The target is the mRNA interferase MazF from Alicyclobacillus: MKMKHKIVLLPFPFDDLQSHKVRPALCLTEPISAHDHVVVAFISSQVPLHPLPTDIVLHAATDTFTLTGLKVSSVIRLHRMVSITTKIIRYELGHISDETRDLVASKLIQLFDIQHHLQ

The starting binder was this nanobody, numbered sequentially along its chain: QVQLQESGGGLVQAGGSLRLSCAASGSDISDYNMGWYRQAPGKEREQVAGINIYGATNYADSVKGRFTISRDNDTVYLQMNSLKPEDTAVYYCAAVYWDVDDPGKLTPYWGQGTQVTVSS

Computed backbone of the complex, before any changes:
């Protein structure tokens, strides 16, 4: 089951399976373990005036925006990670472009200070 | 309200093909994410194919390369090729509206389902 790089809709709060409210999230991993857990980062339509260094803004005007299935410019909040079971995913909305995949990888390295420790 | 009616199911031998149709009425579905789901006896309903409001498609790994979703105005299709006994299920069309709020409300509308049976 391939999940990495997909944009999915999750219950919000994600522990309230009865909620009709959902929030988009980016799958950062493939399913892990026998329980099919995936690490995700939340996506918000409220793009900050001053994005964090590890934020990734998805601009609605870009050619590849339509791959995401999002309706408006949004921000991937890489610091807002959670591990979820794939069973709570309500809908697969879309996916990110190859260019954005590379940017996610770069920003994850920055978020965890991995580059500093590889010297 | 969106009303969905599936058609095109039936009995087919393994390796065969079927084309499912989903006719929508009651609302313009151009703003809806559309999908095909299936449920086999004793199993949970699973999404097999989706097409977003921009026309971009996604597929479950088990059907990728064999199934093709498409849309034409108020009708959604699922072309199913190289069918396997494992594809036997009731197939449901869904129209899924996700509003722009953050968090947003997800409102699904379901068809009644059409049976697909693949014999070995």
């Amino acid at each position: 089951m391939k999940m990495k790089h997909k944009i999915v809709l999750l219950p919000f709060p994600f522990d309230d399976l009865q909620s009709h409210k959902v929030r988009p999230a980016l799958c950062l991993t493939e399913p892990i373990s026998a329980h099919d857990h995936v690490v995700v980062a939340f996506i918000s339509s409220q793009v900050p005036l001053h994005p964090l260094p590890t934020d990734i803004v998805l601009h609605a005007a870009t050619d590849t925006f339509t791959l995401t299935g999002l309706k408006v410019s949004s921000v991937i909040r890489l610091h807002r990670m959670v591990s979820i079971t794939t069973k709570i995913i309500r809908y697969e909305l879309g996916h990110i472009s190859d260019e954005t995949r590379d940017l996610v990888a770069s920003k994850l390295i920055q978020l965890f200070d991995i580059q500093h420790h590889l010297q | 309200q969106v009303q969905l009616q599936e058609s095109g199911g039936g009995l087919v031998q393994a390796g065969g093909s079927l084309r499912l149709s989903c006719a929508a009425s009651g609302s313009d579905i151009s703003d809806y994410n559309m999908g095909w789901y299936r449920q086999a006896p004793g199993k949970e309903r699973e999404q097999v194919a989706g097409i977003n409001i921009y026309g971009a498609t996604n597929y479950a790994d088990s059907v990728k390369g064999r199934f093709t979703i498409s849309r034409d105005n108020d009708t959604v299709y699922l072309q199913m090729n190289s069918l396997k006994p494992e594809d036997t299920a009731v197939y449901y069309c869904a129209a899924v509206y996700w509003d722009v709020d953050d968090p947003g409300k997800l409102t699904p509308y379901w068809g009644q389902g059409t049976q697909v049976t693949v014999s070995s």

All structures and binding effects here were predicted, not measured, and may be mistaken.

## Trial 1

Y97W and G104L, both in the binder's CDR3, made a far poorer predicted binder. Y97 had only grazed target K71, while G104 had paired backbones with target V22. Leucine may have crowded that pairing, but the variant had no reliable pose, and neither substitution was tested alone.

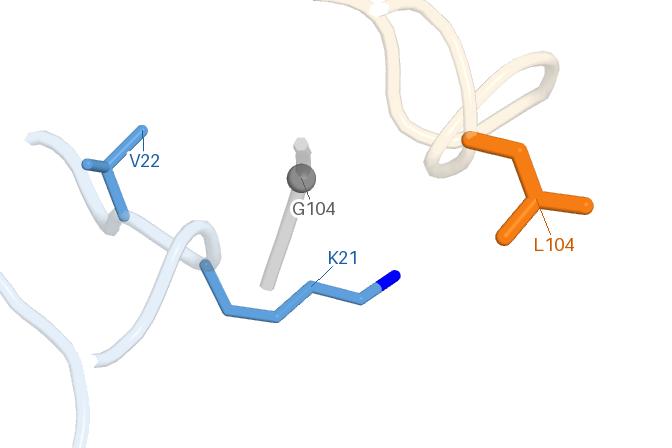
G104L laid onto the earlier pose near target K21 and V22, with the old side chain gray, the new one orange and target residues blue. Each close-up shows one of several predicted models, with close polar atoms joined by dashes; some don't hold up in repeat predictions, and the text doesn't count them.

## Trial 2

With I53P and N58G in CDR2 and P103S and K105T in CDR3, the nanobody was a much poorer predicted binder. The original residues had rested against target K71, E92, F12 and K21, and H20, respectively. Shrinking them together plausibly removed too much contact surface, though no dependable pose emerged.

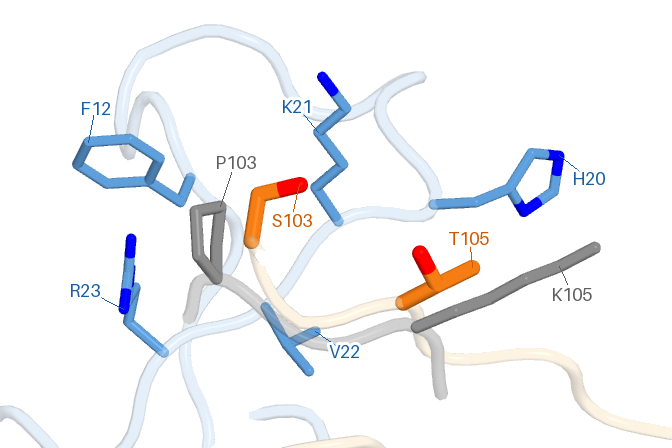
P103S and K105T near target F12, H20 and K21.

## Trial 3

Y59D in CDR2 and W98Y in CDR3 gave a better predicted binder, which became the current lead. Y59 had brushed target K6, whereas aspartate made no lasting contact. The smaller Y98 ring still lay against target L9 and V22 and kept the backbone hydrogen bond to K71, but reached less of the surrounding hydrophobic patch. Binder D102 also lost its hydrogen bonds to target S45, so the contacts did not explain the gain.

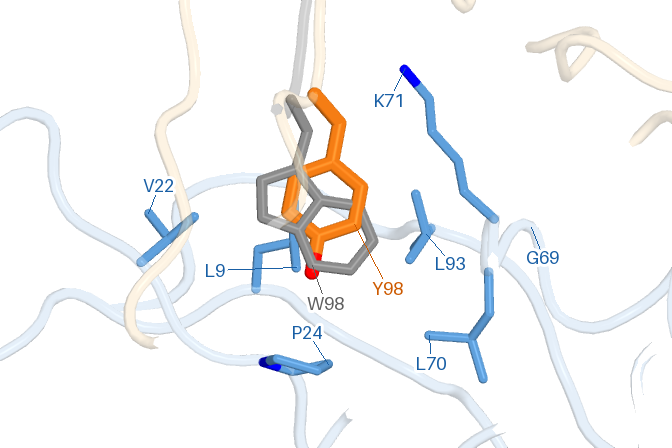
W98Y among target L9, V22, P24 and K71.

## Trial 4

A56V in CDR2, with P103Y, K105R and P108F in CDR3, produced a better predicted binder, and all were carried forward. F108 lay against target R90, where proline had made no steady contact. V56 only skimmed the target, Y103 gave up proline's fit against target F12 and K21, and R105 met H20 more loosely than lysine had. The added aromatic surface at 108 may have outweighed these losses.

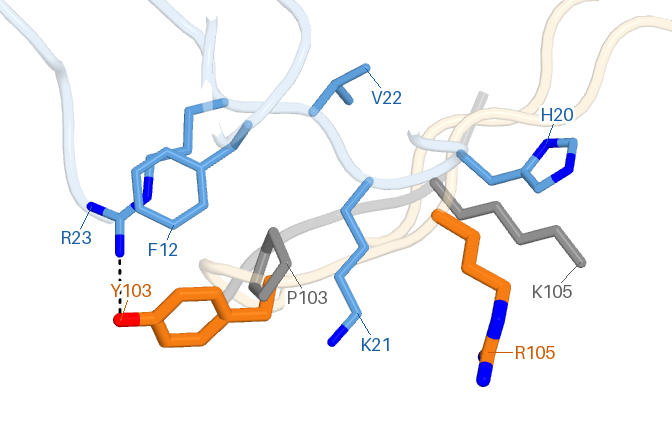
P103Y and K105R near target F12, H20, K21 and R23.

## Trial 5

Combining V56Y, Y98W, Y103L and G104D yielded a poorer predicted binder than the current lead. Y56 hydrogen-bonded to target E92 and covered L93 through H95, and W98 regained target L70 and L93. L103 remained peripheral, and D104 preserved the backbone pairing with target V22. However, binder N52 lost its hold on target T66 and G69, perhaps displaced by the larger rings.

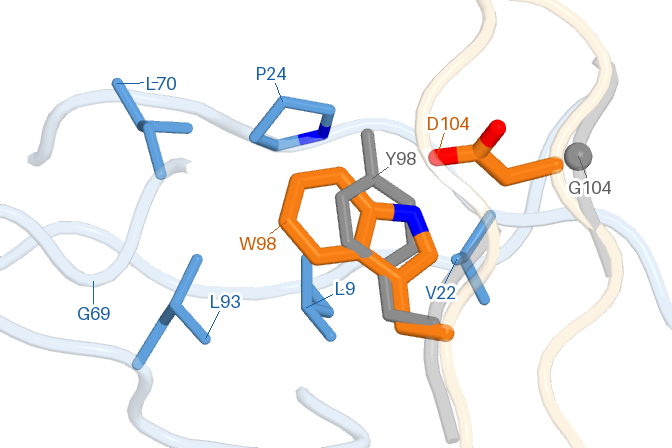
Y98W and G104D near target L9, V22, L70 and L93.

## Trial 6

The variant carrying N33Q in CDR1, N52S, Y54T and D102S was a far poorer predicted binder. N33 had leaned on target Y91, while N52 and Y54 had hydrogen-bonded to the target backbone at T66 and L70. D102 had no stable contact at this stage. Shortening both CDR2 anchors was a plausible cause, but the variant could not be placed reliably.

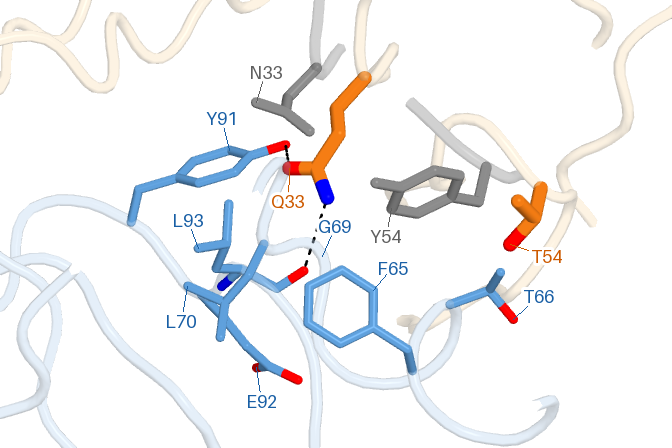
Y54T and N33Q near target T66, G69, L70 and Y91.

## Trial 7

N52R alone made a far poorer predicted binder. Asparagine had sat against target G69 and hydrogen-bonded to the T66 backbone, whereas arginine reached the backbones of L67 and L93. Despite some gains elsewhere, binder M34, Y37 and Q47 lost contacts with target R90 and Y91. The long side chain probably shifted the interface in a place suited to something compact.

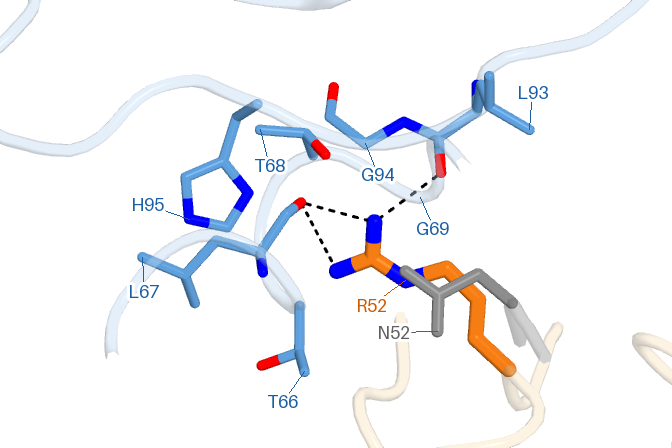
N52R near target T66, L67, G69 and L93.

## Trial 8

Y54F with D101N gave a comparable predicted binder, and neither was kept. Lacking tyrosine's hydroxyl, F54 lost the hydrogen bond to target L70 and rested only on T66. Binder residue 101 grazed target S45 either way. New contacts from binder Y98 to target L93, and from F108 to Y91, may have offset the losses.

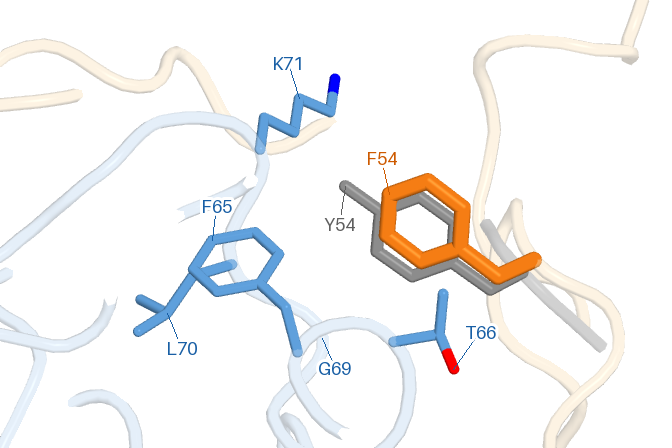
Y54F beside target T66, G69 and L70.

## Trial 9

I53T, Y97F, D102E and Y103L together made a poorer predicted binder. Threonine covered target K71 less well than isoleucine, and F97 lost even a glancing contact with it. E102 just reached target S45, and L103 settled against K21. Reduced cover of lysine's hydrocarbon stem may have mattered, although contacts around target Y91 also rearranged.

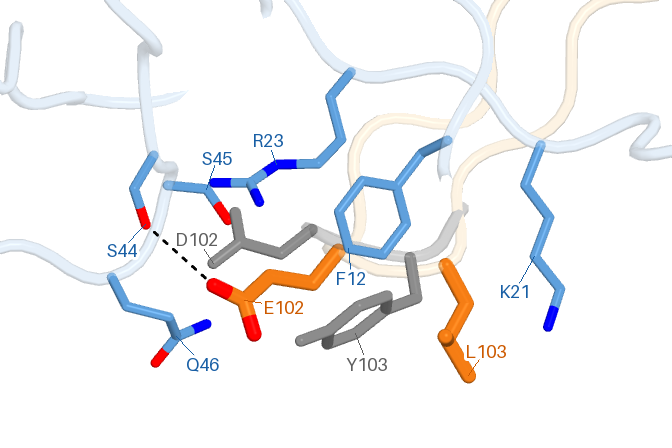
Y103L and D102E near target K21 and S45.

## Trial 10

The reversion Y103P gave a better predicted binder and became the current lead. Tyrosine had only skimmed target K21 and R23, while proline nestled against F12 and K21. Binder D102 also regained a salt bridge with target R23, though some contacts elsewhere lapsed. Proline restricts the backbone, so it may have held the loop in a shape that served its neighbor too. Trial 4 had apparently improved despite Y103.

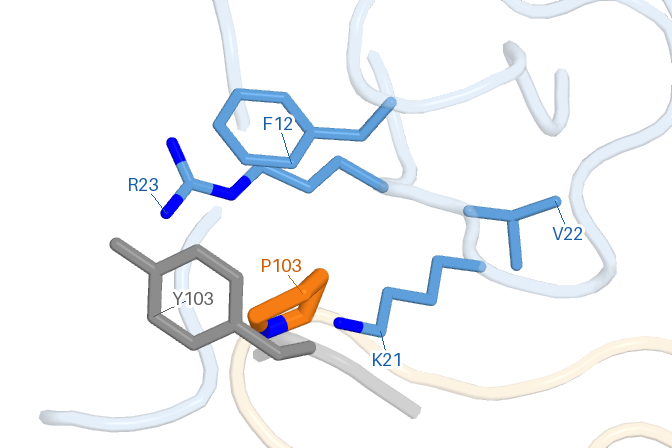
Y103P beside target F12, K21 and R23.

## Trial 11

A far poorer predicted binder resulted from G50A, I53E, D102M and P103V. A50, like glycine, hardly met target Y91, while E53 formed a salt bridge with K71. Uncharged M102 gave up aspartate's contacts with target R23, S44 and Q46, and V103 lost F12. Binder Y54 also released target G69 and L70. The new charge pair seemingly could not offset disruption in both loops.

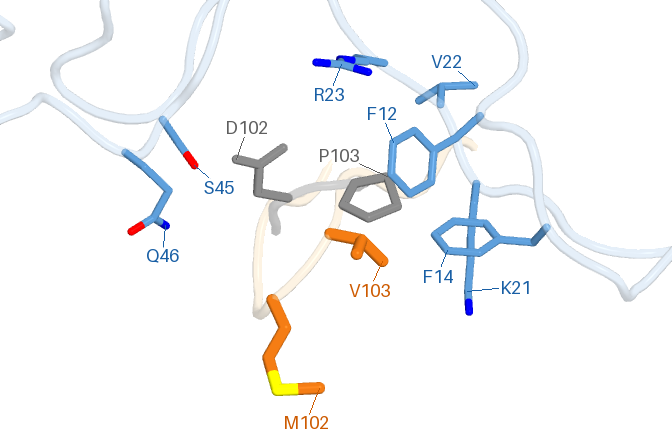
P103V and D102M near target F12, K21, R23 and Q46.

## Trial 12

I29F in CDR1 and T107S in CDR3 made a better predicted binder, and both entered the current lead. Neither new residue touched the target consistently, although T107 had brushed H20. Binder R105 now lay near target K21, a normally unfavorable meeting of positive charges. The contacts left this improvement unexplained.

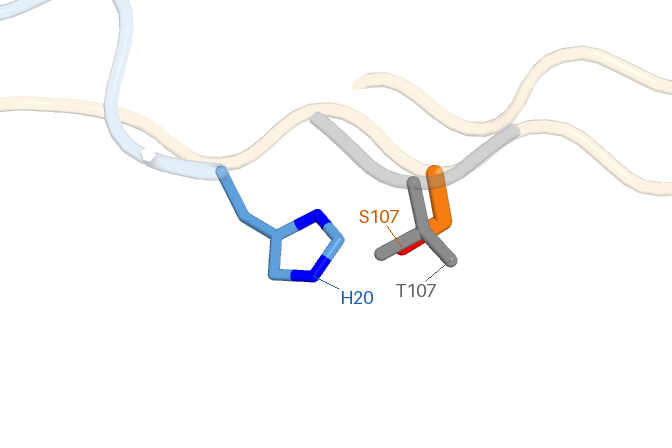
T107S near target H20.

## Trial 13

With Y54H, V56A, P103G and R105D, the design was a poorer predicted binder. H54 kept the hydrogen bond to target L70 but covered it less, and A56 loosened valine's fit against T66 and L67. G103 traded proline's contacts for a backbone hydrogen bond with target V22. D105 gained a salt bridge with target K21 and a hydrogen bond to H20, while binder L106 lost a hydrogen bond to H20. Lost nonpolar contact and a looser loop may have outweighed the improved charge match.

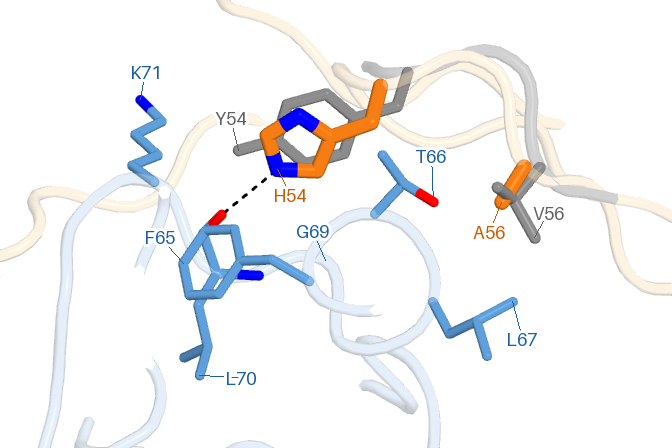
Y54H and V56A near target T66, L67 and L70.

## Trial 14

D31G in CDR1 left an essentially unchanged predicted binder and was not retained. Both residues only grazed target K71, suggesting that the aspartate contributed little despite its complementary charge.

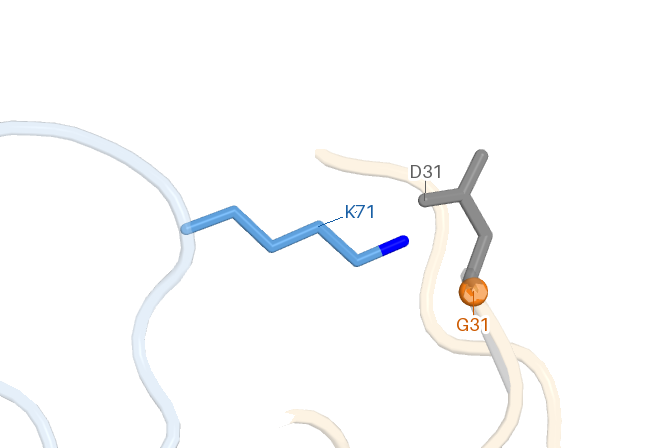
D31G near target K71.

## Trial 15

F29I, N33H, V56A and F108P produced a much poorer predicted binder. Binder residue 29 stayed clear of the target, and H33 added target L93 to its contact with Y91. A56 lost target T66 and L67, while P108 lost Y91. Although other binder residues gained contacts at R90 and Y91, Y98 let go of target L9, V22 and K71. Dislodging this central residue probably contributed, but no single substitution could be blamed.

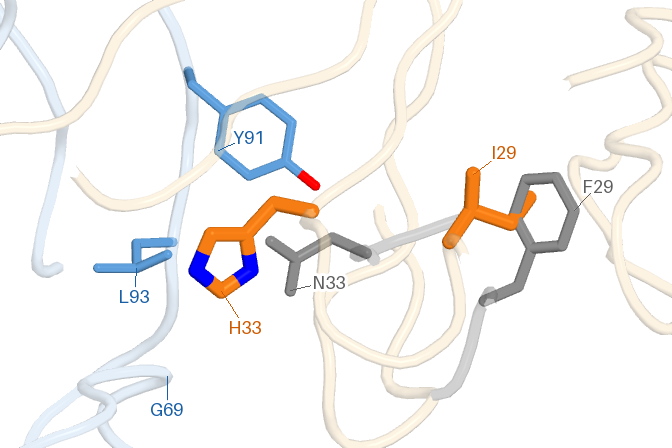
N33H and F29I, with target G69, Y91 and L93.

## Trial 16

On its own, N52L gave a poorer predicted binder. Leucine could not reproduce asparagine's hydrogen bond to the target T66 backbone and made only glancing contacts. Binder Y54 and V56 also lost target G69 and T66, respectively, despite new hydrogen bonds from CDR1. As with arginine, this suggested a need for a short polar side chain.

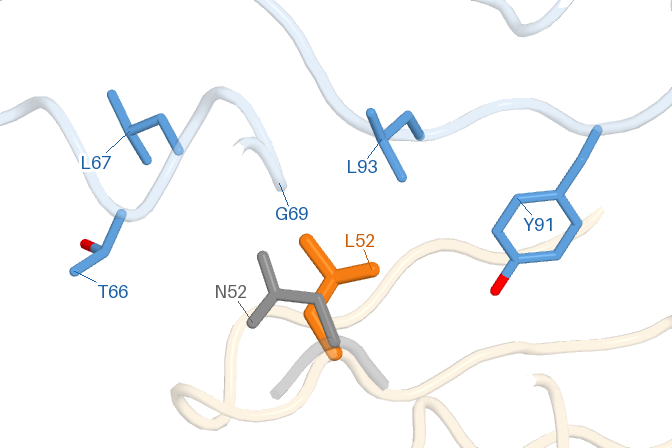
N52L among target T66, L67, G69, Y91 and L93.

## Trial 17

The single substitution P103V made a far poorer predicted binder. Valine lost target F12 and only brushed K21 and V22. Binder D102 lost its salt bridge with target R23, and L106 lost a hydrogen bond to H20. Since valine is similar in size and also nonpolar, proline's ring shape and backbone constraint were probably what counted.

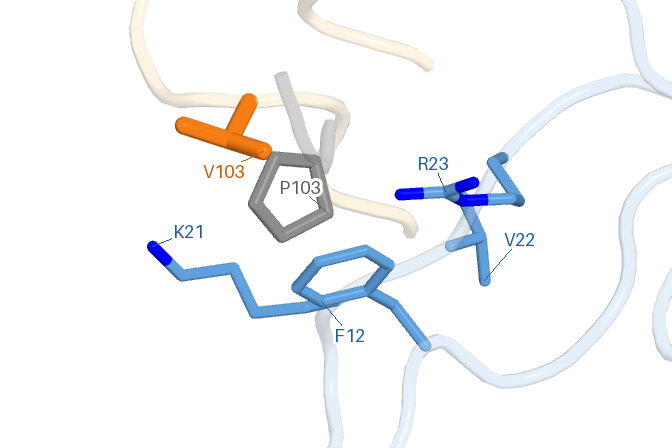
P103V beside target F12, K21, V22 and R23.

## Trial 18

I53F, D101E, P103Y and S107T yielded a far poorer predicted binder. F53 still rested on target K71, E101 lost a faint contact with S45, and T107 made no lasting contact. Y103 met target K21 but not F12, and binder D102 and L106 suffered the same losses as in trial 17. That repetition pointed toward the missing proline, without clearing the other substitutions.

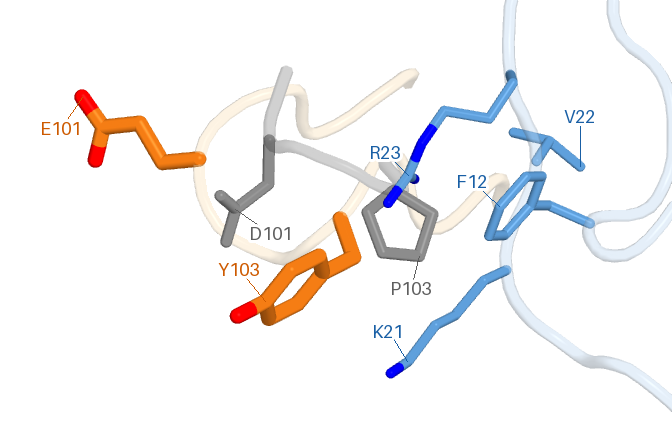
P103Y and D101E near target F12, K21 and R23.

## The resulting design

The lead from trial 12 was the best overall, a far better predicted binder than the start, with a confidently modelled interface. It carried I29F, A56V, Y59D, W98Y, K105R, T107S and P108F.

Its sequence was: QVQLQESGGGLVQAGGSLRLSCAASGSDFSDYNMGWYRQAPGKEREQVAGINIYGVTNDADSVKGRFTISRDNDTVYLQMNSLKPEDTAVYYCAAVYYDVDDPGRLSFYWGQGTQVTVSS

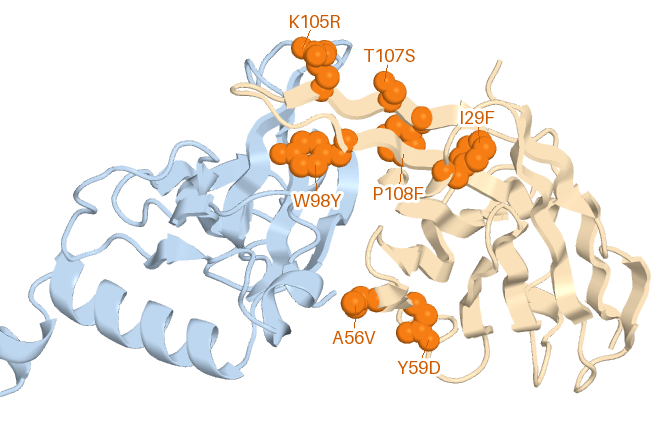
The final complex, with the target pale blue, the binder pale orange and side chains that differ from the start as orange spheres.

The predictions favored a CDR3 fitted closely along target H20 to R23. The clearest preference was for proline at binder 103, against target F12 and K21. Beside it, acidic D102 paired with target R23, and the backbones of G104 and L106 bonded to target V22 and H20. Aromatic Y98 covered the hydrophobic target residues L9, V22 and L93, while F108 joined N33 and V96 on target Y91, although these side chains were never tested singly.

In CDR2, the predictions favored short, polar N52 bonding to the target T66 backbone. Around it, nonpolar I53 rested on target K71, V56 on T66 and L67, and Y54 reached L70, though its hydroxyl appeared dispensable in one variant.

The predictions argued against arginine or leucine at binder 52, valine or tyrosine at 103, and shrinking several contact residues at once. Variants that gained a salt bridge to target K21 or K71 while losing these close fits were still poorer predicted binders.